Target, the IDEAL domain-containing protein from Savagea: MENKYFYKQLPTTAQRQFQEETNQLLSDIYTDLFLQSVHQEQTIARIERLIDQALDDRDVEAFQQYSELLGTLEKE
Starting binder, a nanobody: QVQLVESGGGLVQPGGRLRLSCAASGFRYRIHIMQWYRQSPGTERELVAAIYGESGNTDYGDSVKGRFTISRDNAKTTVYLEMNSLKPEDTATYYCSADRAANQYWGRGTQVTVSS

Modelled complex:
């Protein structure tokens, strides 16, 4: 059985509005995923600077703490 | 997948020189610490040299200080060990190690033999 309903009418005002709202939601979701990715990269860079400072200071405890945090973050 | 590959080992006479290389691949992000270790049969694995941090600070084992130099390329994915004034006591398998985000990775090692 072919899926014939799917398509042959001009959209009503409500169908057009729903399509526009759906397209906006998808755009918002993609924007949010992109911003999450940028935020994670920025967080990684900040932790890397803390790791570099701990290494320069020979602070073993801080290095271990930040490295474990970074490992958890990179697995998400 | 993360991989470390050592090269440059071989047979050399006492007083000779060798240059070891270790190429790291598969890391998405910067490596925090790169190190050389060595091990002879019947001994514990011993730290030879380390290079670490953005600044490139170095540390050496007491037995190699002044004779060996660790360095790395600009991309910080290849580490080198320049070995000078080699002694029979330097005979060992030399291993490369890399540390990132509380994980430590090891190469398979390269053999250095110092003998007449």
């Amino acid at each position: 059985m072919e899926n014939k309903y799917f398509y042959k009418q001009l959209p009503t005002t409500a169908q057009r509005q729903f399509q526009e709202e759906t397209n906006q939601l998808l755009s918002d979701i993609y924007t949010d995923l992109f911003l999450q990715s940028v935020h994670q990269e920025q967080t990684i860079a900040r932790i890397e600077r803390l790791i570099d400072q701990a290494l320069d200071d020979r602070d073993v405890e801080a290095f271990q703490q930040y490295s474990e945090l970074l490992g958890t973050l990179e697995k998400e | 997948q993360v991989q470390l590959v050592e090269s440059g080992g071989g047979l050399v006479q006492p007083g000779g020189r060798l240059r070891l290389s270790c190429a790291a691949s598969g890391f998405r992000y910067r490596i925090h610490i790169m190190q050389w270790y060595r091990q002879s049969p019947g001994t514990e694995r011993e730290l030879v040299a380390a290079i670490y941090g953005e600044s490139g600070n170095t540390d050496y084992g007491d037995s190699v200080k002044g004779r060996f130099t660790i360095s790395r390329d600009n991309a910080k994915t290849t580490v080198y060990l320049e070995m000078n004034s080699l002694k029979p006591e330097d005979t060992a398998t030399y291993y490369c190690s890399a540390d990132r985000a509380a994980n430590q990775y090891w190469g398979r090692g390269t053999q250095v033999t110092v003998s007449s």

Residues are numbered sequentially along each chain, not by an antibody scheme. No binding was measured for this document: the structures and the effects of every substitution are computed predictions.

The target's site is largely helical and mixes acidic residues (Glu41, Glu48, Asp52, Asp56, Glu74) with greasy ones (Ile44, Ile51, Leu55, Phe63, Leu70); Arg58 sits in a loop. In the starting design, the first binding loop (CDR1) set Arg28 and Arg30 against the target's Glu41 and Asp52, while Tyr29, His32 and Ile33 packed nearby. CDR2 reached Asp52, Leu55, Asp56 and Arg58 through Tyr52, Glu54, Ser55, Asn57 and Asp59. In CDR3, Arg100 formed salt bridges with the target's Glu48 and Glu74, beside Ala101 and Ala102. This design was the first baseline.

## Trial 1: Tyr29→Arg

Put simply, Tyr29→Arg was predicted to make this binder stick to the target more tightly, and it became the new baseline. Tyr29, in CDR1, had hydrogen-bonded to the target's Glu41 and packed on Glu41, Ile44 and Glu74. Arg29 formed salt bridges with Glu41 and Glu74 and still packed on Ile44. The likely reason is charge: arginine is positive and this patch of the target is acidic.

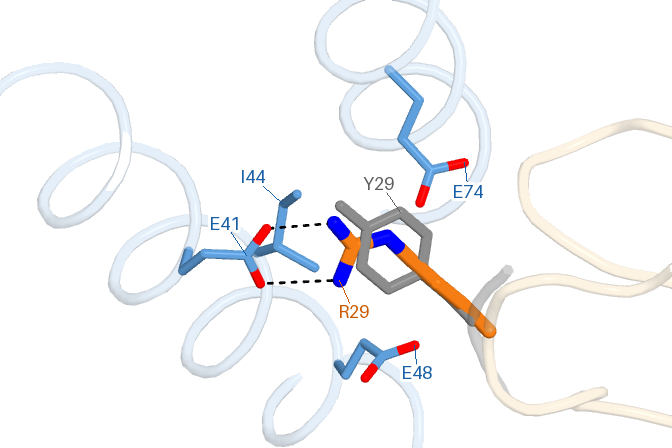
Close-up of Tyr29→Arg, with the old side chain in gray, the new one in orange and the target's Glu41, Ile44, Glu48 and Glu74 in blue. Throughout, dashed lines are the polar contacts of just the one model drawn; some don't hold up in repeat predictions, and the text doesn't count them.

## Trial 2: Gly53→Met and Asp59→Thr

Swapping in Gly53→Met and Asp59→Thr was predicted to leave the binder a weaker binder of the target, so the baseline stayed. Both positions lie in CDR2. Gly53 had only grazed the target's Asp52 and Leu55, and Met53 found no steady contact. Asp59 had held Arg58 in a salt bridge; Thr59 touched nothing steadily. Threonine carries no charge to offer Arg58, which probably contributed, though the pair was not tested separately.

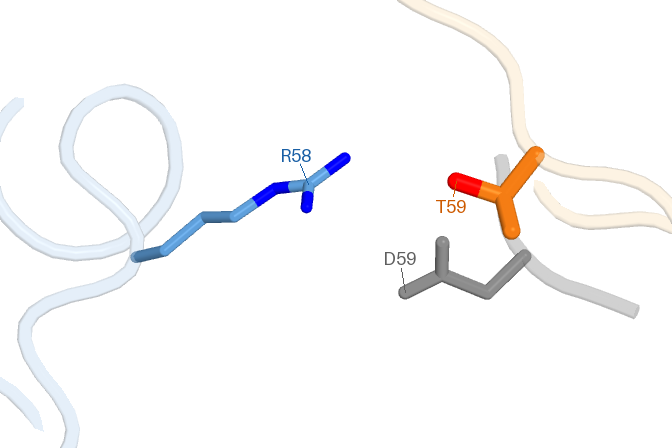
Close-up of Asp59→Thr, with the target's Arg58.

## Trial 3: Ile33→Leu, Tyr52→Gly, Asp59→Glu and Ala101→Glu

The model said that Ile33→Leu, Tyr52→Gly, Asp59→Glu and Ala101→Glu together greatly weakened the interface with the target; the baseline was kept. Leu33 still packed on the target's Leu55 and Phe63, and Glu59 kept the salt bridge with Arg58. Gly52, however, lost the packing on Leu55 and the hydrogen bond to Arg58 that Tyr52 had supplied. Glu101 packed on Leu70, Gly71 and Glu74, and its charge matched that of Glu74, a probable source of repulsion. The binder also shifted on the target, so no single substitution can be blamed.

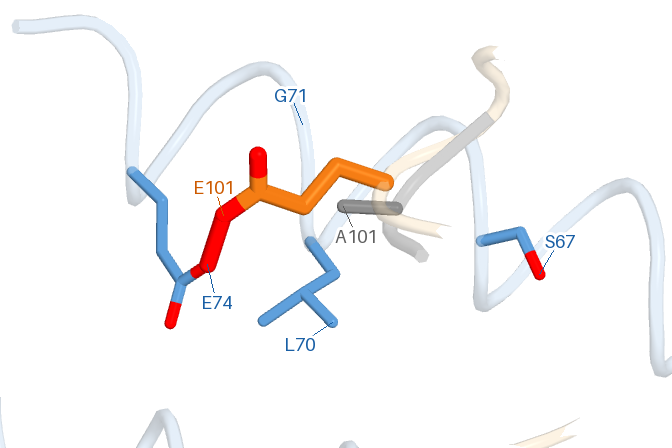
Close-up of Ala101→Glu, with the target's Ser67, Leu70, Gly71 and Glu74.

## Trial 4: Glu54→Pro, Ser55→Gly, Asp59→His and Arg100→Gly

Basically, Glu54→Pro, Ser55→Gly, Asp59→His and Arg100→Gly pushed predicted binding sharply downward, and the baseline stood. In it, Glu54 made a backbone hydrogen bond to the target's Asp52, Ser55 hydrogen-bonded to Asp56, Asp59 paired with Arg58, and Arg100 paired with Glu48 and Glu74. For the variant, the prediction settled on no reliable placement, so its contacts cannot be read. Removing charged partners at both 59 and 100 may have contributed; the four effects cannot be separated.

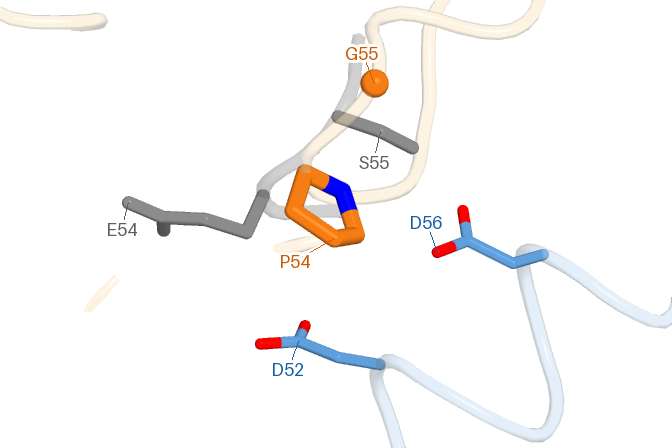
Close-up of Glu54→Pro and Ser55→Gly, with the target's Asp52 and Asp56.

## Trial 5: Ala101→Tyr

In the Ala101→Tyr variant, the predicted bond with the target was far weaker than in the baseline, which therefore remained in place. Ala101, in CDR3, had packed on the target's Leu70. With Tyr101, the only change made, the binder could no longer be placed with confidence. Size is the plausible explanation: tyrosine is far bulkier than alanine and may not fit where the small side chain did.

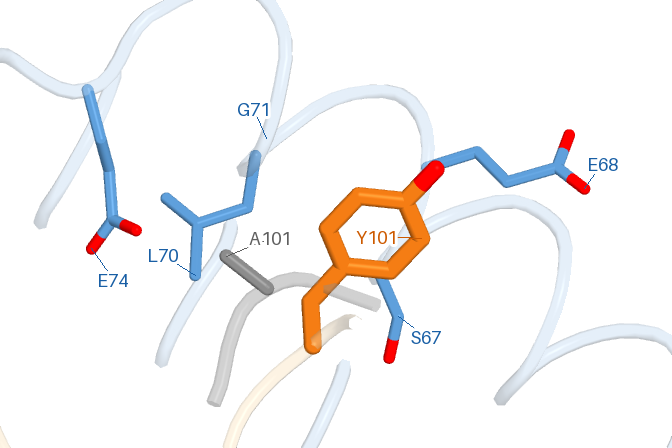
Close-up of Ala101→Tyr, with the target's Ser67, Glu68, Leu70, Gly71 and Glu74.

## Trial 6: Ser55→Gly and Ala101→Phe

Put simply, Ser55→Gly and Ala101→Phe were predicted to make this binder stick to the target much less tightly, and neither was carried forward. Ser55 had hydrogen-bonded to the target's Asp56, and glycine has no side chain with which to do so. Ala101 had packed on Leu70, where phenylalanine is much larger. No trustworthy arrangement emerged for the variant, and the two substitutions were not separated.

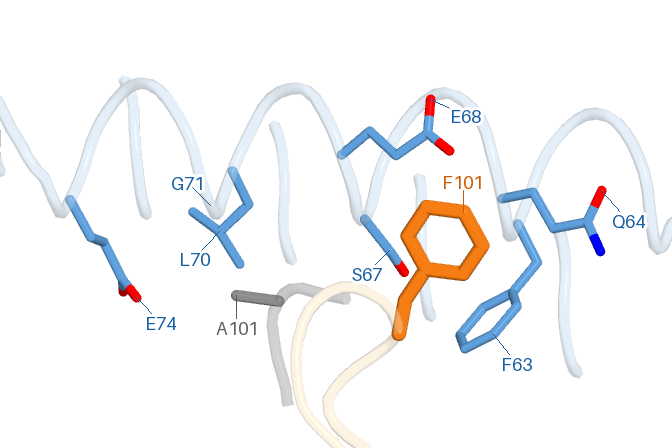
Ala101→Phe, with the variant laid onto the earlier design's pose, beside the target's Phe63, Gln64, Ser67, Glu68, Leu70, Gly71 and Glu74.

## Trial 7: Arg29→Tyr, Asn57→Leu, Thr58→Pro and Ala102→Gly

Swapping in Arg29→Tyr, Asn57→Leu, Thr58→Pro and Ala102→Gly was predicted to leave the binder a far weaker binder of the target, so the baseline did not change. Arg29 had paired with the target's Glu41 and Glu74, Asn57 had hydrogen-bonded to Asp56, and Ala102 had packed on Ser67 and Glu68. The binder's Thr58 had made only slight contact with the target's Arg58. The variant's position was too uncertain to show what replaced these contacts. Losing the positive charge at 29 may have mattered, but three other changes came with it.

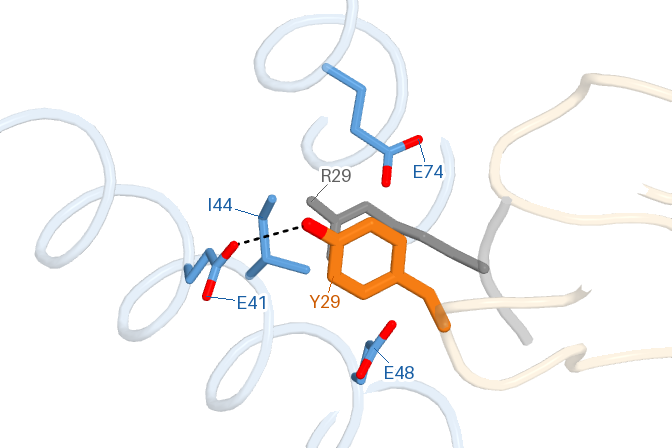
Close-up of Arg29→Tyr, with the target's Glu41, Ile44, Glu48 and Glu74.

## Trial 8: Gly53→Glu and Ala101→Arg

The model said that Gly53→Glu and Ala101→Arg weakened the interface with the target, and the baseline was retained. Glu53 made no steady contact. Arg101 packed on the target's Ser67, Leu70 and Gly71 and formed a salt bridge with Glu74. Elsewhere, hydrogen bonds were lost from Tyr52 to Arg58, from the backbone of Glu54 to Asp52, and from Asn57 to Asp56. It seems that the new salt bridge did not repay those losses.

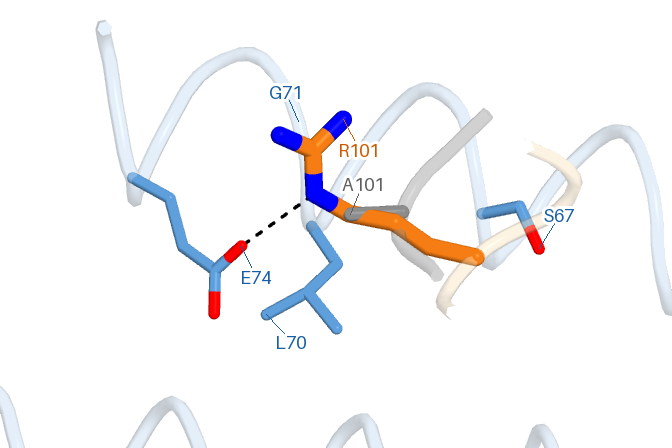
Close-up of Ala101→Arg, with the target's Ser67, Leu70, Gly71 and Glu74.

## Trial 9: Tyr52→Ile

Basically, Tyr52→Ile pushed predicted binding downward, leaving the baseline as it was. In CDR2, Tyr52 had packed on the target's Leu55 and hydrogen-bonded to Arg58. Ile52 kept the packing but, having no polar group on its side chain, could not replace the hydrogen bond, which is a likely reason for the result. The hydrogen bonds from Glu54's backbone to Asp52 and from Asn57 to Asp56 also disappeared.

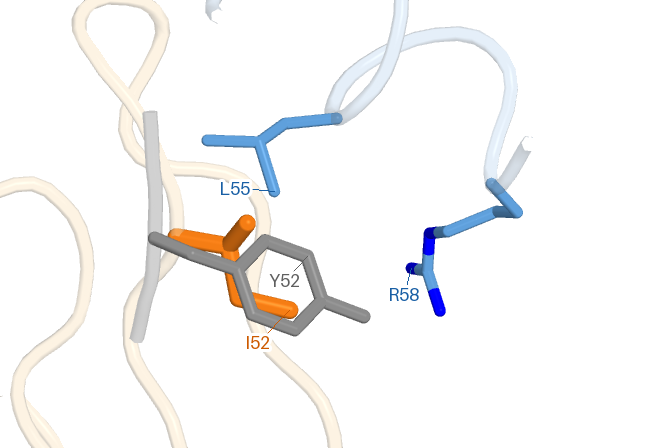
Close-up of Tyr52→Ile, with the target's Leu55 and Arg58.

## Trial 10: Gly53→Tyr

In the Gly53→Tyr variant, the predicted bond with the target was weaker than in the baseline, which was kept. Gly53 had barely met the target's Asp52 and Leu55, and Tyr53 made no steady contact despite its size. Meanwhile, Ile33 lost its packing on Leu55 and Phe63, although His32 gained packing on Glu48. The added bulk perhaps cost more than it contributed.

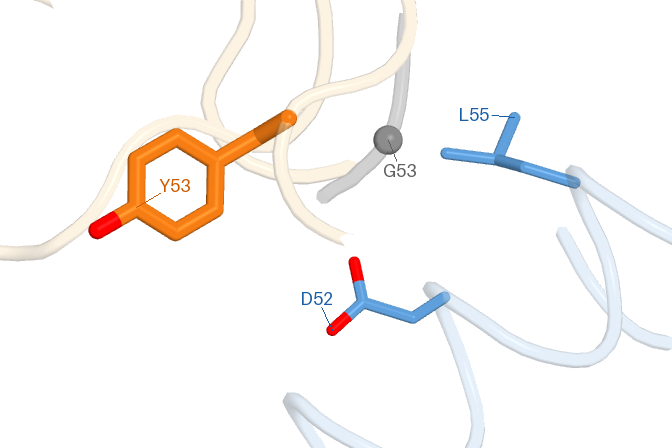
Close-up of Gly53→Tyr, with the target's Asp52 and Leu55.

## Trial 11: Asp59→His

Put simply, Asp59→His was predicted to make this binder stick to the target much less tightly, and the baseline held. Asp59 had formed a salt bridge with the target's Arg58; His59 made no steady contact. Histidine lacks the negative charge that suits arginine, the probable cause here. Arg29 also exchanged its salt bridge with Glu74 for one with Glu48, and His32 lost its hydrogen bond to Glu48.

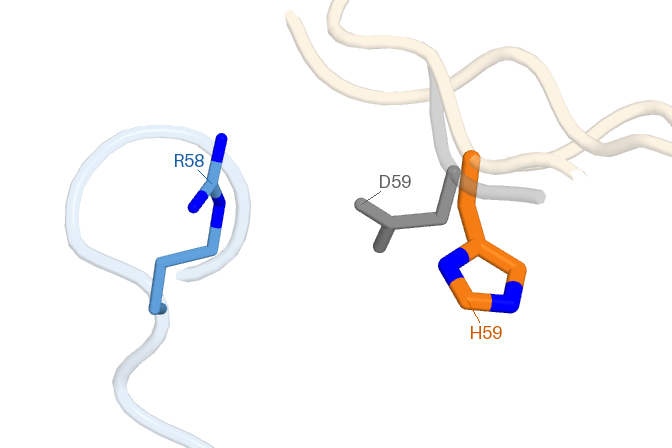
Close-up of Asp59→His, with the target's Arg58.

## Trial 12: Asn57→Ile

Swapping in Asn57→Ile was predicted to leave the binder an about equally good binder of the target, and the baseline was not replaced. Asn57, in CDR2, had hydrogen-bonded to the target's Asp56. Ile57 packed on the same residue instead. The packing apparently made up for the lost polar contact, suggesting that this position does not depend on asparagine.

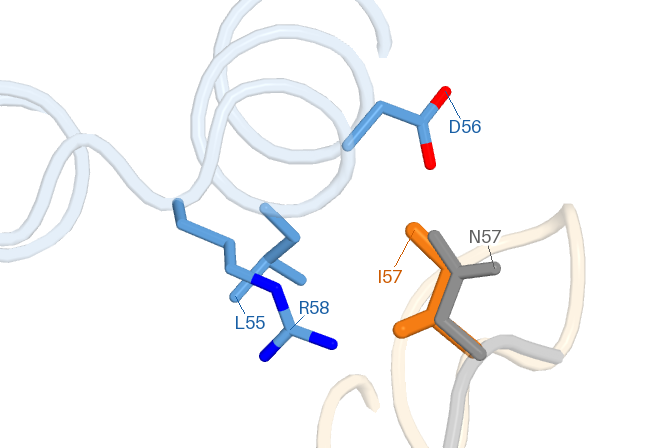
Close-up of Asn57→Ile, with the target's Leu55, Asp56 and Arg58.

## Trial 13: Arg29→Thr, Gly53→Ala, Ser55→Met and Asp59→Glu

The model said that Arg29→Thr, Gly53→Ala, Ser55→Met and Asp59→Glu together greatly weakened the interface with the target; the baseline stayed. Thr29 could not offer the charge with which Arg29 had held the target's Glu41 and Glu74, and Met55 could not be expected to reproduce Ser55's hydrogen bond to Asp56. Glu59 at least preserved the negative charge facing Arg58. Because the variant's placement was unreliable, the contacts do not show which change mattered most.

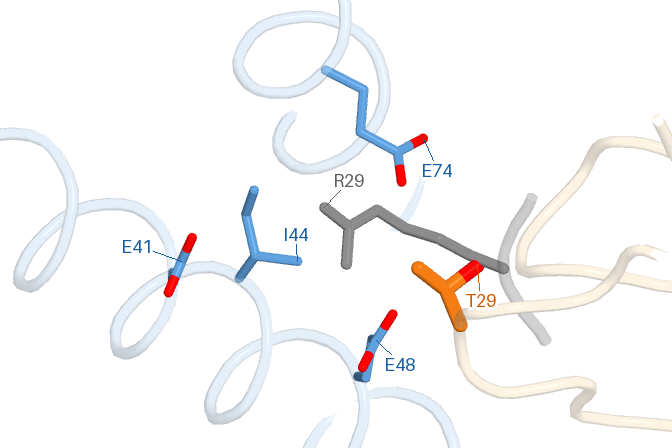
Close-up of Arg29→Thr, with the target's Glu41, Ile44, Glu48 and Glu74.

## Trial 14: His32→Arg, Ser55→Pro, Arg100→Thr and Ala101→Phe

Basically, His32→Arg, Ser55→Pro, Arg100→Thr and Ala101→Phe pushed predicted binding sharply downward, and none was kept. His32 had hydrogen-bonded to the target's Glu48 and packed on Ile51. Arg100 had paired with Glu48 and Glu74, which uncharged threonine cannot do. Ser55's hydrogen bond to Asp56 and Ala101's packing on Leu70 were also put at risk. Once more, no dependable placement was found, and the causes remain entangled.

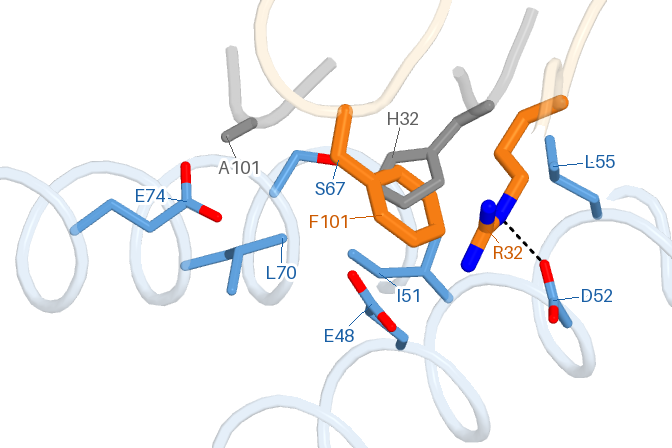
Close-up of His32→Arg and Ala101→Phe, with the target's Glu48, Ile51, Asp52, Leu55, Ser67, Leu70 and Glu74.

## Trial 15: Arg29→Lys and Tyr52→Trp

In the Arg29→Lys and Tyr52→Trp variant, the predicted bond with the target was far weaker than in the baseline, which was left unchanged. Lys29 kept a salt bridge with the target's Glu74 but lost the one with Glu41 and the packing on Ile44. Trp52 still packed on Leu55 and hydrogen-bonded to its backbone, but gave up the hydrogen bond to Arg58. These losses may explain part of the drop; its full size is not obvious from the contacts.

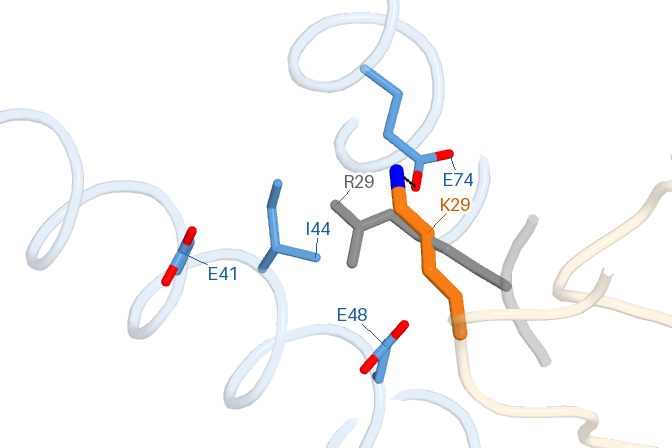
Close-up of Arg29→Lys, with the target's Glu41, Ile44, Glu48 and Glu74.

## Trial 16: Glu54→Leu and Ser55→Arg

Put simply, Glu54→Leu and Ser55→Arg were predicted to make this binder stick to the target more tightly, and the pair became the new baseline. Glu54 had sat near the target's Asp52, negative beside negative. Leu54 packed on Asp52 and made a backbone hydrogen bond to Asp56. Arg55 packed on Asp56 and hydrogen-bonded to it through its backbone, in place of the serine's bond. Relief of the like charges at 54 is a reasonable inference, but the pair was not separated.

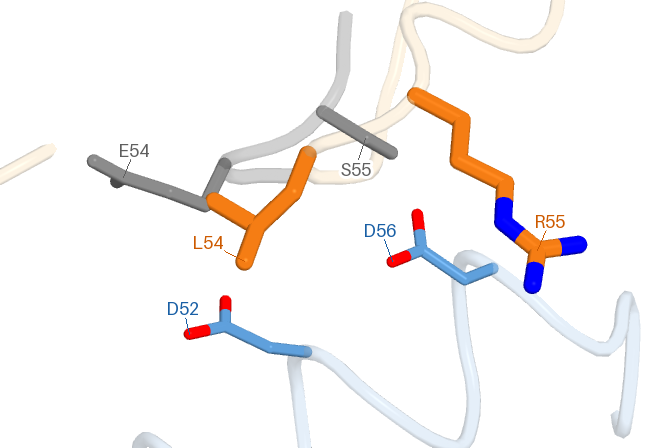
Close-up of Glu54→Leu and Ser55→Arg, with the target's Asp52 and Asp56.

## Trial 17: Arg28→Lys, Ile31→Pro, Arg55→Ser and Asn57→Tyr

Swapping in Arg28→Lys, Ile31→Pro, Arg55→Ser and Asn57→Tyr was predicted to leave the binder a stronger binder of the target, and all four were carried forward. Positions 28 and 31 made no steady contact before or after. Ser55 restored the hydrogen bond to the target's Asp56. Tyr57 kept a hydrogen bond to the backbone of Leu55 and the packing on Arg58, and added packing on Leu55. Tyrosine's larger aromatic surface may have helped, but the gain belongs to the group.

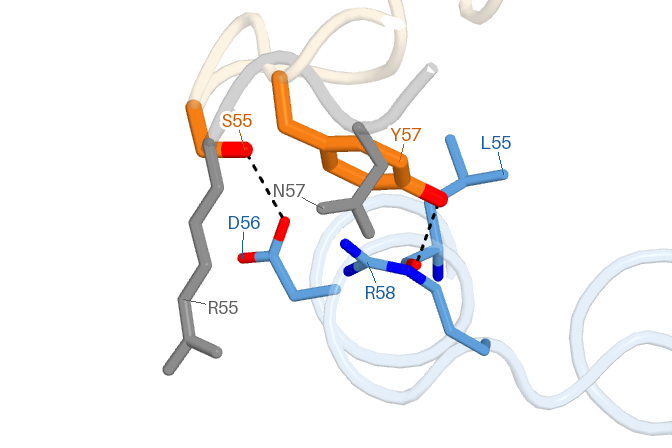
Close-up of Arg55→Ser and Asn57→Tyr, with the target's Leu55, Asp56 and Arg58.

## The final design

The design from Trial 17 was the best overall, predicted to be far better than the starting one, with moderate confidence in its interface.

Final binder: QVQLVESGGGLVQPGGRLRLSCAASGFKRRPHIMQWYRQSPGTERELVAAIYGLSGYTDYGDSVKGRFTISRDNAKTTVYLEMNSLKPEDTATYYCSADRAANQYWGRGTQVTVSS

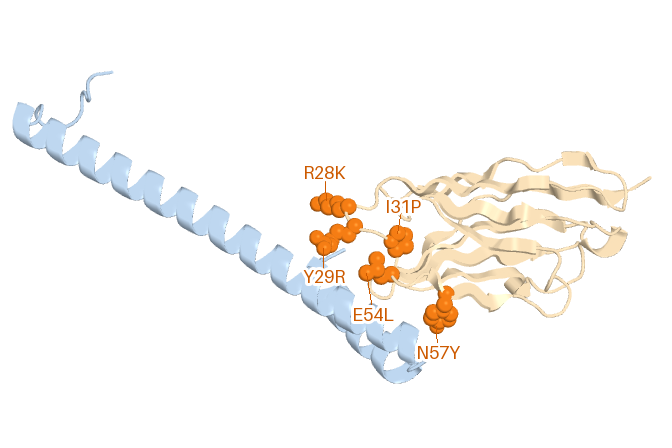
The whole final complex, with the target in pale blue, the binder in pale orange and the side chains that differ from the start as orange spheres.

## What this target wants from a binder

The predictions favor positive charge against the target's acidic helices. Arginine at 29 was better than tyrosine when tested alone, and in the final design it paired with Glu41 and Glu48. Arg30, never varied, paired with Asp52, and Arg100 with Glu48 and Glu74. Lysine at 29 and uncharged residues at 100 appeared only in groups that did far worse, so their separate costs are unknown.

Between these charges, His32 and Ile33 covered the greasy patch of Ile51, Leu55 and Phe63. In CDR2, the predictions favor leucine at 54, serine at 55 and tyrosine at 57, though each arrived with other changes. Isoleucine at 57 was about as good as asparagine, so that position tolerates some variety.

Position 59 favors a negative charge facing Arg58: histidine alone was far worse. Position 52 favors tyrosine over isoleucine. Both lessons come from earlier baselines, since neither residue is among the final design's main predicted contacts.

The predictions advise against bulk at 101, where tyrosine alone was far worse than alanine and every larger residue tried came in a losing design. They also advise against large side chains at 53, where tyrosine alone was worse than glycine and methionine and glutamate found no steady contact.